The target is a DUF4304 domain-containing protein from Burkholderia.

Target sequence: MKEAEFSTGKVFGQAAKAAGFHGTGVTRFIELTHLWLVINHQKSSYSKLFYVNVGIFYKELLTEGFRESEIKMEFKKGASAWPHVDFRMEGCPSVRGDFQAEVDKCVAERDVQGLEEVLSRAFSRLMEFVEKSGDRKSIRRLVNEKKLAAMVLKEV

Starting binder: PTEEEEALWMAAFYAFEAQMEARKARGEPATEEEKREKEELYQRAYSLGIPLTREEAERLRNA

Structure prediction before any mutation:
């Protein structure tokens, strides 16, 4: 009986790779013109569920010496650095508010293909959001208007 | 957020941070209630759009 082969992290990585993200762990990233977009698989510490964290690093705000390896380390399990904009996938305006419920259902049912489809759709909508509204001014406006539930560093 | 909303959230964060620093000094792990309190603190910060310095953000994660 091979019931232990369902891995939410593996499905996350497959969906992220298909959506154009790079990296090989729980943290994936893609470079855009003015920013780095980062997504992260975070297992709940007290359930079998997981969250998808999203981070934006603005190139114009990056400190001296910043590298791609620091993005990977910064969102790695147990590693720390804080993106300029931090939100959860379900907080993204272009992603439907039932995202987390859909993920939770797929996990409970061990539905590998369903989970991959939910994640792929969410990543596509995230990319659309970031391309349209990911700049600093737009993010500040959306947060002020309560349309994006995010923590934003003061320098943004 | 308004200045008042930000101040209230920051006060709650500092109180939680002090509580967790005391627990760490005694070598005690976070309780399940404290883990929920941290998650609630995060959720309020997301909802309010709390602006943080990088140092404050790192302290929140590590609290």
């Amino acid at each position: 009986m091979k019931e232990a082969e369902f891995s939410t992290g593996k499905v996350f990585g497959q969906a992220a790779k298909a959506a154009g993200f790079h990296g090989t762990g729980v943290t994936r990233f893609i470079e855009l013109t003015h920013l780095w977009l980062v997504i992260n698989h975070q297992k709940s510490s007290y359930s079998k569920l997981f969250y998808v964290n999203v981070g934006i690093f603005y190139k114009e705000l990056l400190t001296e010496g910043f590298r791609e390896s620091e993005i990977k380390m910064e969102f790695k399990k147990g590693a720390s650095a804080w993106p300029h904009v931090d939100f959860r996938m379900e907080g993204c305006p272009s992603v439907r508010g039932d995202f987390q419920a859909e993920v939770d259902k797929c996990v409970a049912e061990r539905d590998v293909q369903g989970l991959e489809e939910v994640l792929s759709r969410a990543f596509s909508r995230l990319m659309e959001f970031v391309e349209k509204s990911g700049d600093r001014k737009s993010i500040r406006r959306l947060v002020n208007e309560k349309k994006l539930a995010a923590m934003v560093l003061k320098e943004v | 957020p308004t200045e008042e909303e930000e101040a209230l959230w920051m006060a709650a964060f500092y109180a939680f941070e002090a509580q967790m620093e005391a627990r760490k000094a005694r070598g005690e792990p976070a309780t399940e209630e404290e883990k929920r309190e941290k998650e609630e603190l995060y959720q309020r910060a997301y909802s309010l759009g709390i602006p943080l310095t990088r140092e404050e953000a790192e302290r929140l994660r590590n609290a």

All structures and outcomes here are computed predictions, untested by experiment.

What does arginine in place of the binder's Glu39 do? The modelled interaction gets much weaker. Glu39, on helix 2, forms a salt bridge with target Arg88, whereas the variant cannot be placed reliably. Two positive side chains facing each other probably repel. The starting design remains the current lead, on which each trial builds.

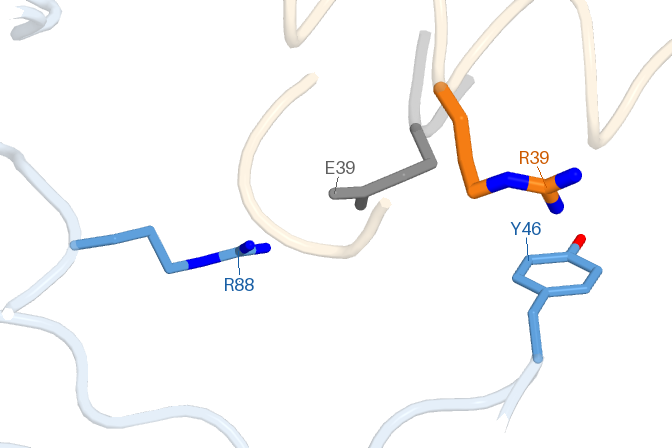
Arginine in place of Glu39 near target Tyr46 and Arg88, with the old side chain gray, the new one orange and target residues blue. The close-ups each come from a single predicted structure, whose polar contacts are dashed; a bond that most other predictions lack is treated as absent in the text.

How does the binder fare with alanine in place of Ser47 and leucine in place of Ala57? It underperforms in silico, and both swaps are dropped. Ser47 only grazes target Lys146, while Ala57, on helix 3, rests against target Trp82. Leucine might crowd that ring, but the variant's position is uncertain and neither swap is tested alone.

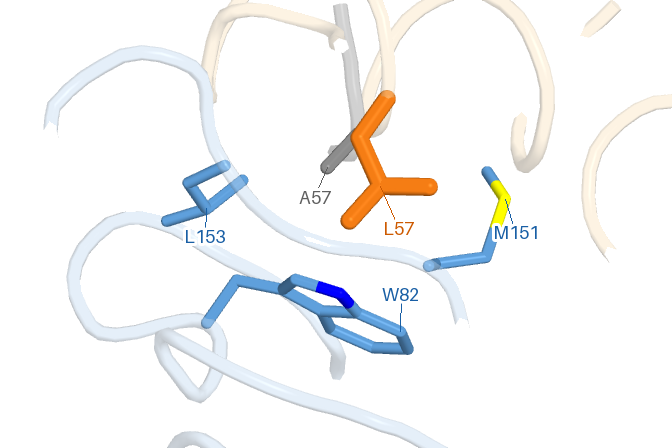
Leucine in place of Ala57, with target Trp82, Met151 and Leu153.

What follows from glutamine in place of Glu6 and tryptophan in place of Leu52? Predicted affinity is lower, so the current lead stands. Glu6, on helix 1, has only marginal contact with target Lys154. Leu52, in a loop, makes backbone hydrogen bonds with target Val152 and Lys154. A bulky indole could disturb that pairing, though no dependable model shows which swap matters.

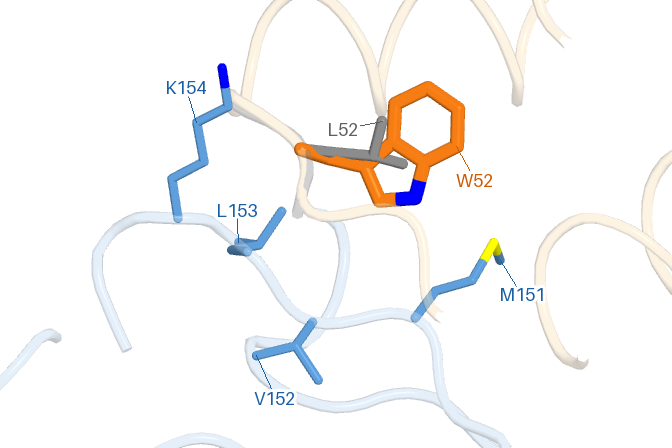
Tryptophan in place of Leu52, beside target Met151 through Lys154.

And serine in place of Glu39, together with glutamine in place of Leu60? This binder is predicted to bind far worse and is set aside, with no clear binding arrangement. Serine lacks the charge that pairs with target Arg88, while Leu60, on helix 3, merely brushes target Met151. The missing acid is the likelier cause, although glutamine may contribute.

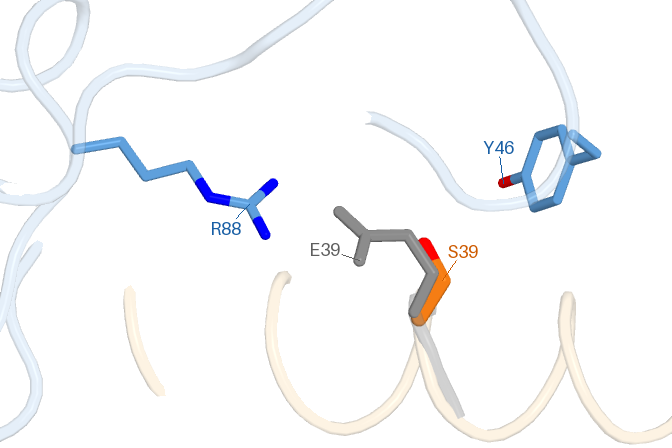
Serine in place of Glu39, overlaid on the earlier pose near target Tyr46 and Arg88.

Does methionine in place of Glu58 matter? Predicted affinity is about the same, and the swap is not kept. This helix 3 glutamate has no consistent target partner, whereas methionine lies against target Ser80 and Trp82. Added contact evidently need not improve a design.

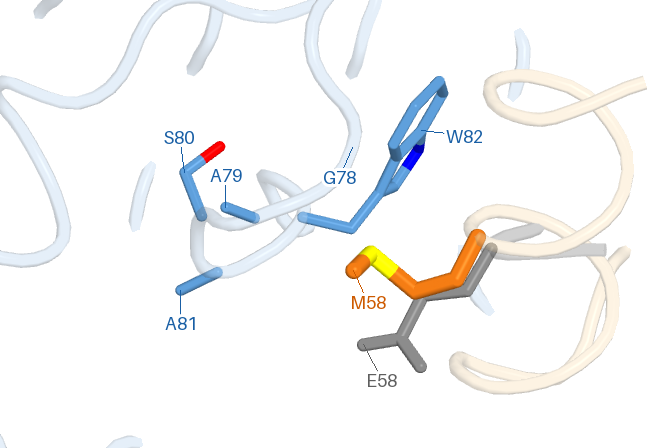
Methionine in place of Glu58, alongside target Gly78 through Trp82.

What about phenylalanine in place of Ile50? The modelled interaction gets weaker, so isoleucine stays. From its loop, Ile50 lightly touches target Ala150, Met151 and Val152. A rigid ring may fit that loop poorly, but without a trustworthy pose the contacts cannot settle the reason.

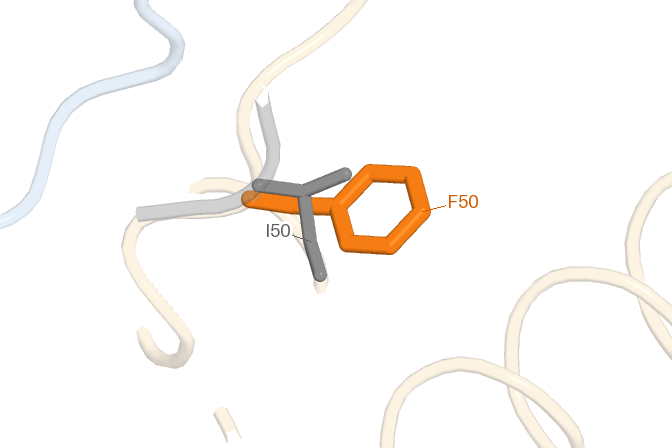
Phenylalanine in place of Ile50, with no target residue close enough to draw.

What happens with leucine in place of Glu32? Predicted affinity is much higher, and this design becomes the current lead. The glutamate, on helix 2, hardly reaches target Tyr46, while leucine settles against it. A nonpolar side chain plausibly suits the aromatic ring better than a charge that prefers to remain in water.

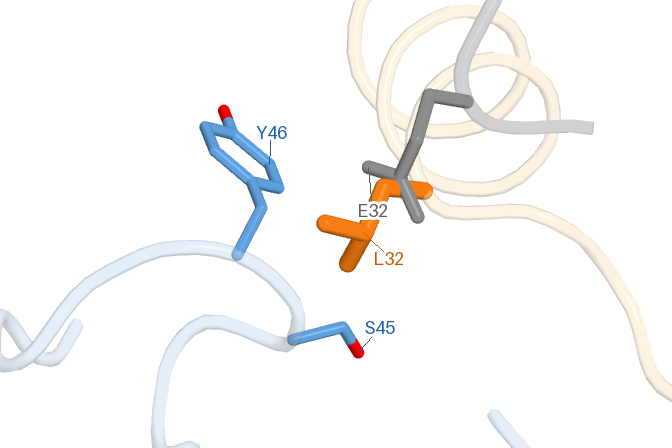
Leucine in place of Glu32, next to target Ser45 and Tyr46.

How does glycine in place of Ala45 compare? It outperforms the current lead in silico and is carried forward. Alanine, on helix 2, presses against target Met151, while glycine only skims that residue and target Ala150. However, the binder's Trp9, Ile50 and Leu52 now pack against the methionine. Removing a methyl group seems to let these larger hydrophobic side chains close around it.

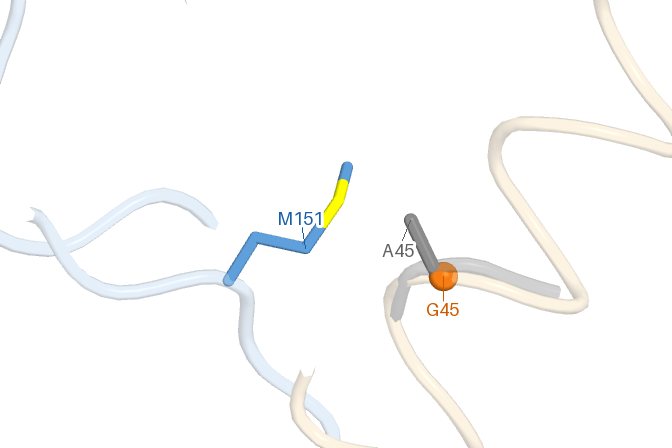
Glycine in place of Ala45, beside target Met151.

What does aspartate in place of Glu39 change? The modelled interaction holds roughly steady, and glutamate is retained. The shorter acid keeps the salt bridge with target Arg88, trading packing against target Tyr51 for a hydrogen bond to target Tyr46. This trial suggests that charge matters more here than length.

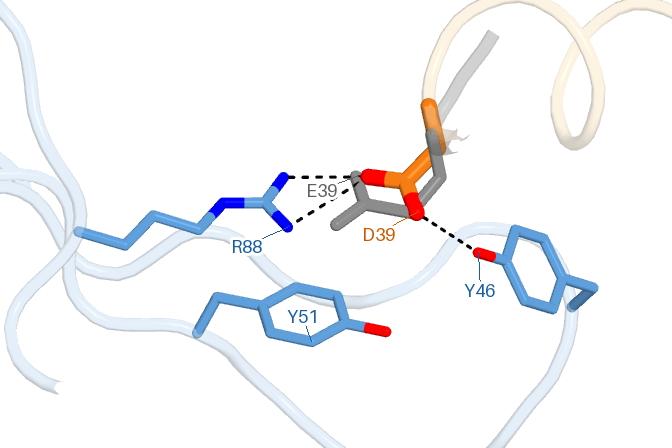
Aspartate in place of Glu39, among target Tyr46, Tyr51 and Arg88.

What if the binder has phenylalanine in place of Gly45 and histidine in place of Tyr46? It is predicted to bind much worse and is discarded, lacking any reliable pose. The binder's Tyr46, on helix 2, hydrogen-bonds to target Asp86 and nestles among target Asp86 to Arg88 and Ala149 to Met151. Histidine may fill that site poorly, and phenylalanine may crowd Met151, but their effects cannot be separated.

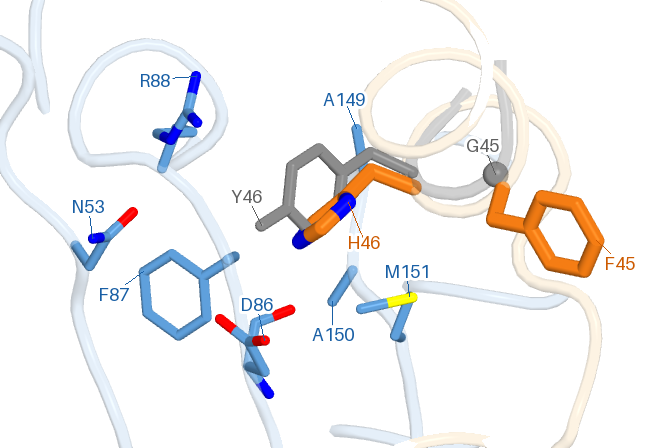
Phenylalanine in place of Gly45 and histidine in place of binder Tyr46, near target Asp86, Phe87, Arg88 and Met151.

How do glutamate in place of the binder's Tyr46 and valine in place of Ile50 fare? Predicted affinity is far lower, and neither is kept. Glutamate preserves the backbone hydrogen bond with target Ala150 but loses much of tyrosine's packing and brings a like charge close to target Asp86. Valine loosens the contact with target Met151. Repulsion and poorer packing probably outweigh a new hydrogen bond from binder Tyr42 to Asp86.

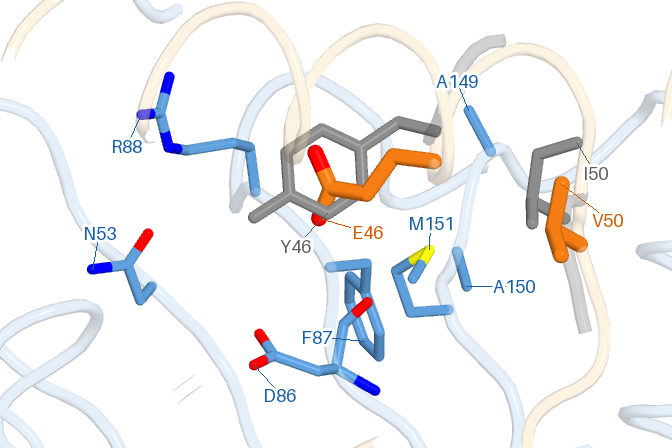
Glutamate in place of binder Tyr46 and valine in place of Ile50, with target Asp86, Arg88, Ala150 and Met151.

What comes of pairing arginine in place of Glu39 with alanine in place of Leu52? The pair underperforms badly in silico and is rejected. Glu39 engages target Tyr51 and Arg88, and Leu52 leans on target Met151, but the variant's contacts are unresolved. Arginine alone causes a large drop in the first trial, so alanine's share is unknown.

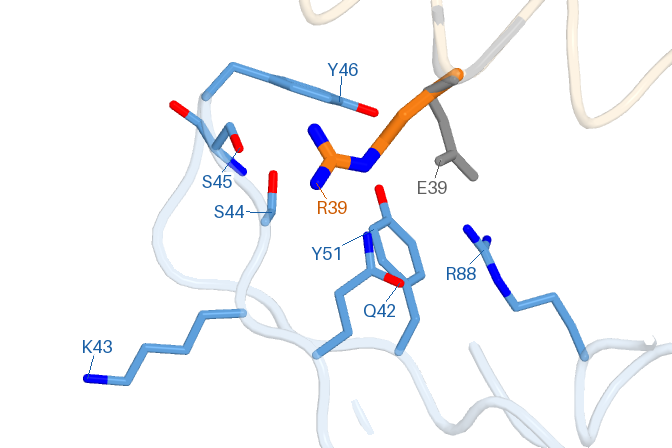
Arginine in place of Glu39, superimposed on the earlier pose near target Tyr46, Tyr51 and Arg88.

And isoleucine in place of Arg36, with asparagine in place of Arg61? The result is about level in silico, leaving the current lead unchanged. Isoleucine, on helix 2, touches target Tyr46 as arginine does. On helix 3, asparagine gives up a salt bridge with target Glu74 and contact with target Phe75, but keeps target Trp82 and hydrogen-bonds to the target backbone at Lys76. Gains and losses may cancel.

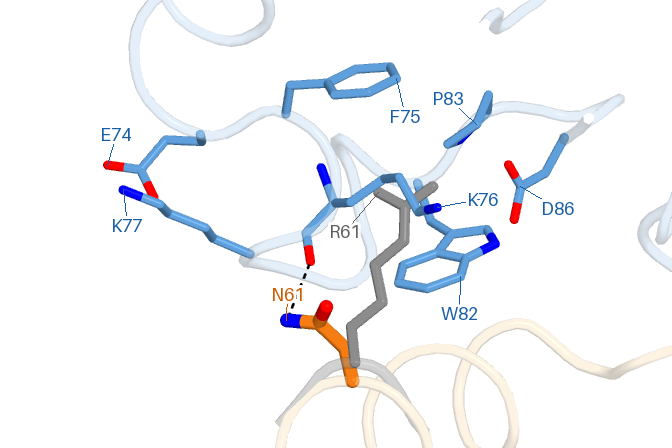
Asparagine in place of Arg61, with target Glu74, Phe75, Lys76 and Trp82.

What is the effect of tryptophan in place of Thr53? The modelled interaction becomes far weaker, so threonine stays. Thr53 sits against target Lys154, beside the backbone hydrogen bonds made by binder Leu52. A large ring may disrupt this loop's fit, although the variant's placement is too uncertain to show how.

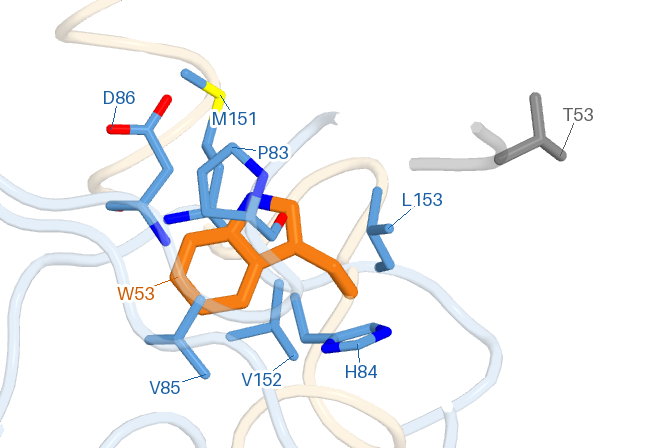
Tryptophan in place of Thr53, laid onto the earlier pose with target His84, Val152 and Leu153.

How does the binder respond to tryptophan in place of Glu39 and methionine in place of its Tyr46? Predicted affinity falls sharply, and both swaps are dropped. Tryptophan contacts target Tyr51 and Arg88 but cannot form a salt bridge. Methionine keeps much of tyrosine's packing but loses the hydrogen bond to target Asp86. Packing apparently cannot replace these polar interactions, though their separate costs are unknown.

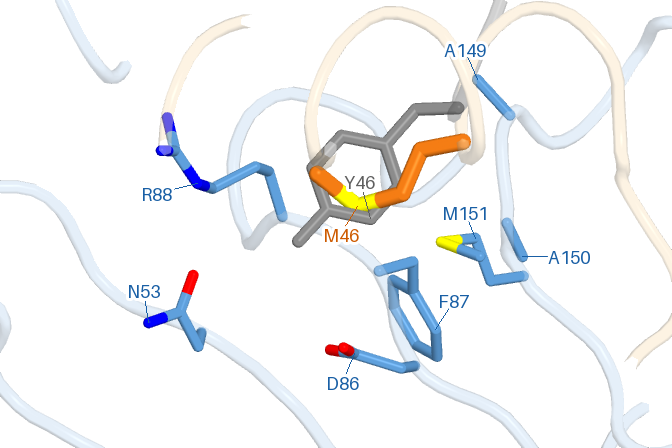
Methionine in place of binder Tyr46, among target Asp86, Phe87, Arg88 and Met151.

What does serine in place of Ala57 bring? The binder is predicted to bind worse, and alanine remains. In the current lead, Ala57 just brushes target Leu153. Serine meets target Trp82, but binder Arg54 loses its hydrogen bond to that residue's backbone, and binder Tyr42 stops packing against target Met151. The added hydroxyl may nudge helix 3 out of position.

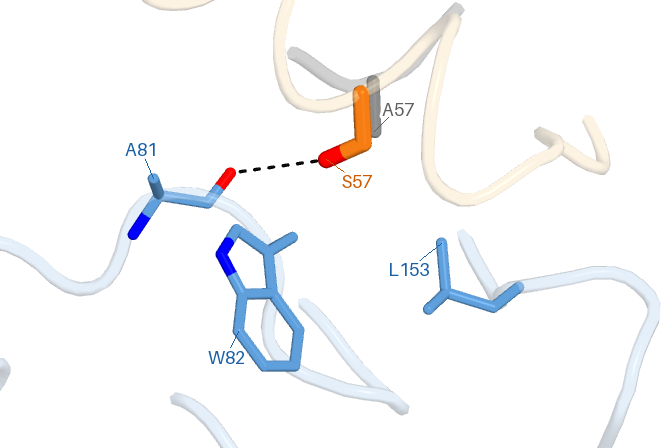
Serine in place of Ala57, near target Ala81, Trp82 and Leu153.

What about leucine in place of Phe13 and lysine in place of Arg61? The modelled interaction gets stronger, and both swaps are kept. Position 13, on helix 1, has no lasting target contact either way. Lysine still meets target Trp82 but loses target Glu74 and Phe75. Binder Arg54 gains packing against target Leu153, and binder Glu39 exchanges its salt bridge with target Arg88 for a hydrogen bond to target Tyr51. These contacts do not clearly explain the gain, and neither swap can be credited alone.

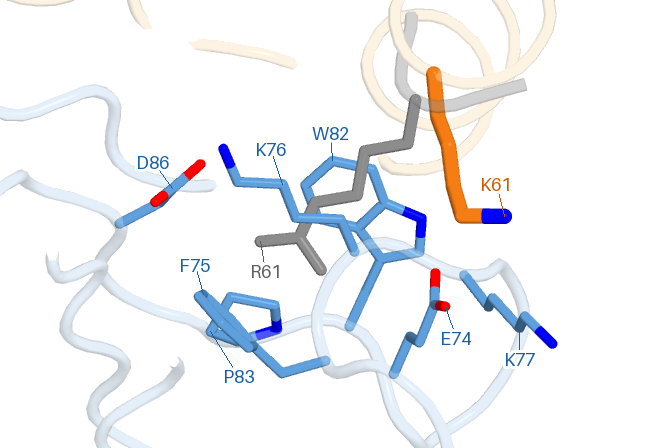
Lysine in place of Arg61, with target Glu74, Phe75 and Trp82.

This design, carrying Leu13, Leu32, Gly45 and Lys61, is the best overall. Its interface is confidently modelled, and it is predicted to bind far better than the start.

Final binder: PTEEEEALWMAALYAFEAQMEARKARGEPATLEEKREKEELYQRGYSLGIPLTREEAERLKNA

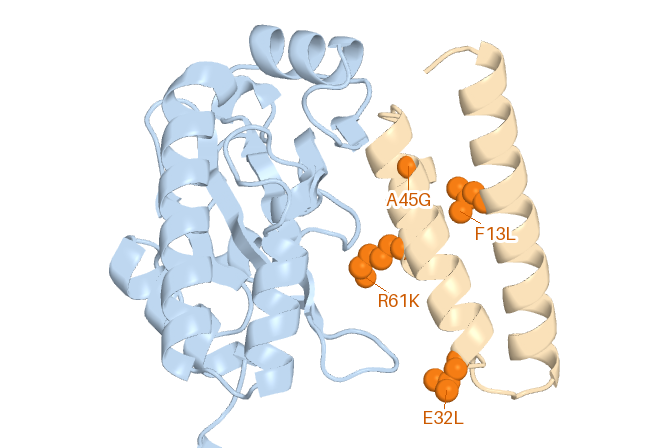
The final complex, with the target pale blue, the binder pale orange and side chains that differ from the start as orange spheres.

The predictions favor a binder with tyrosine at position 46, combining aromatic packing with a hydrogen bond to target Asp86, and a loop whose Leu52 backbone pairs with target Val152 and Lys154. They favor leucine at 32 against target Tyr46, and glycine at 45, which appears to let hydrophobic neighbors gather around target Met151. Position 39 does best with an acid, either glutamate or aspartate, although its salt bridge is absent from the final model. Near target Trp82, alanine suits position 57, while 61 tolerates several polar side chains.

The predictions disfavor arginine at binder position 39, phenylalanine at 50, tryptophan at 53 and serine at 57. Every design that replaces the binder's Tyr46 or Leu52 also underperforms in silico, though each carries a second swap.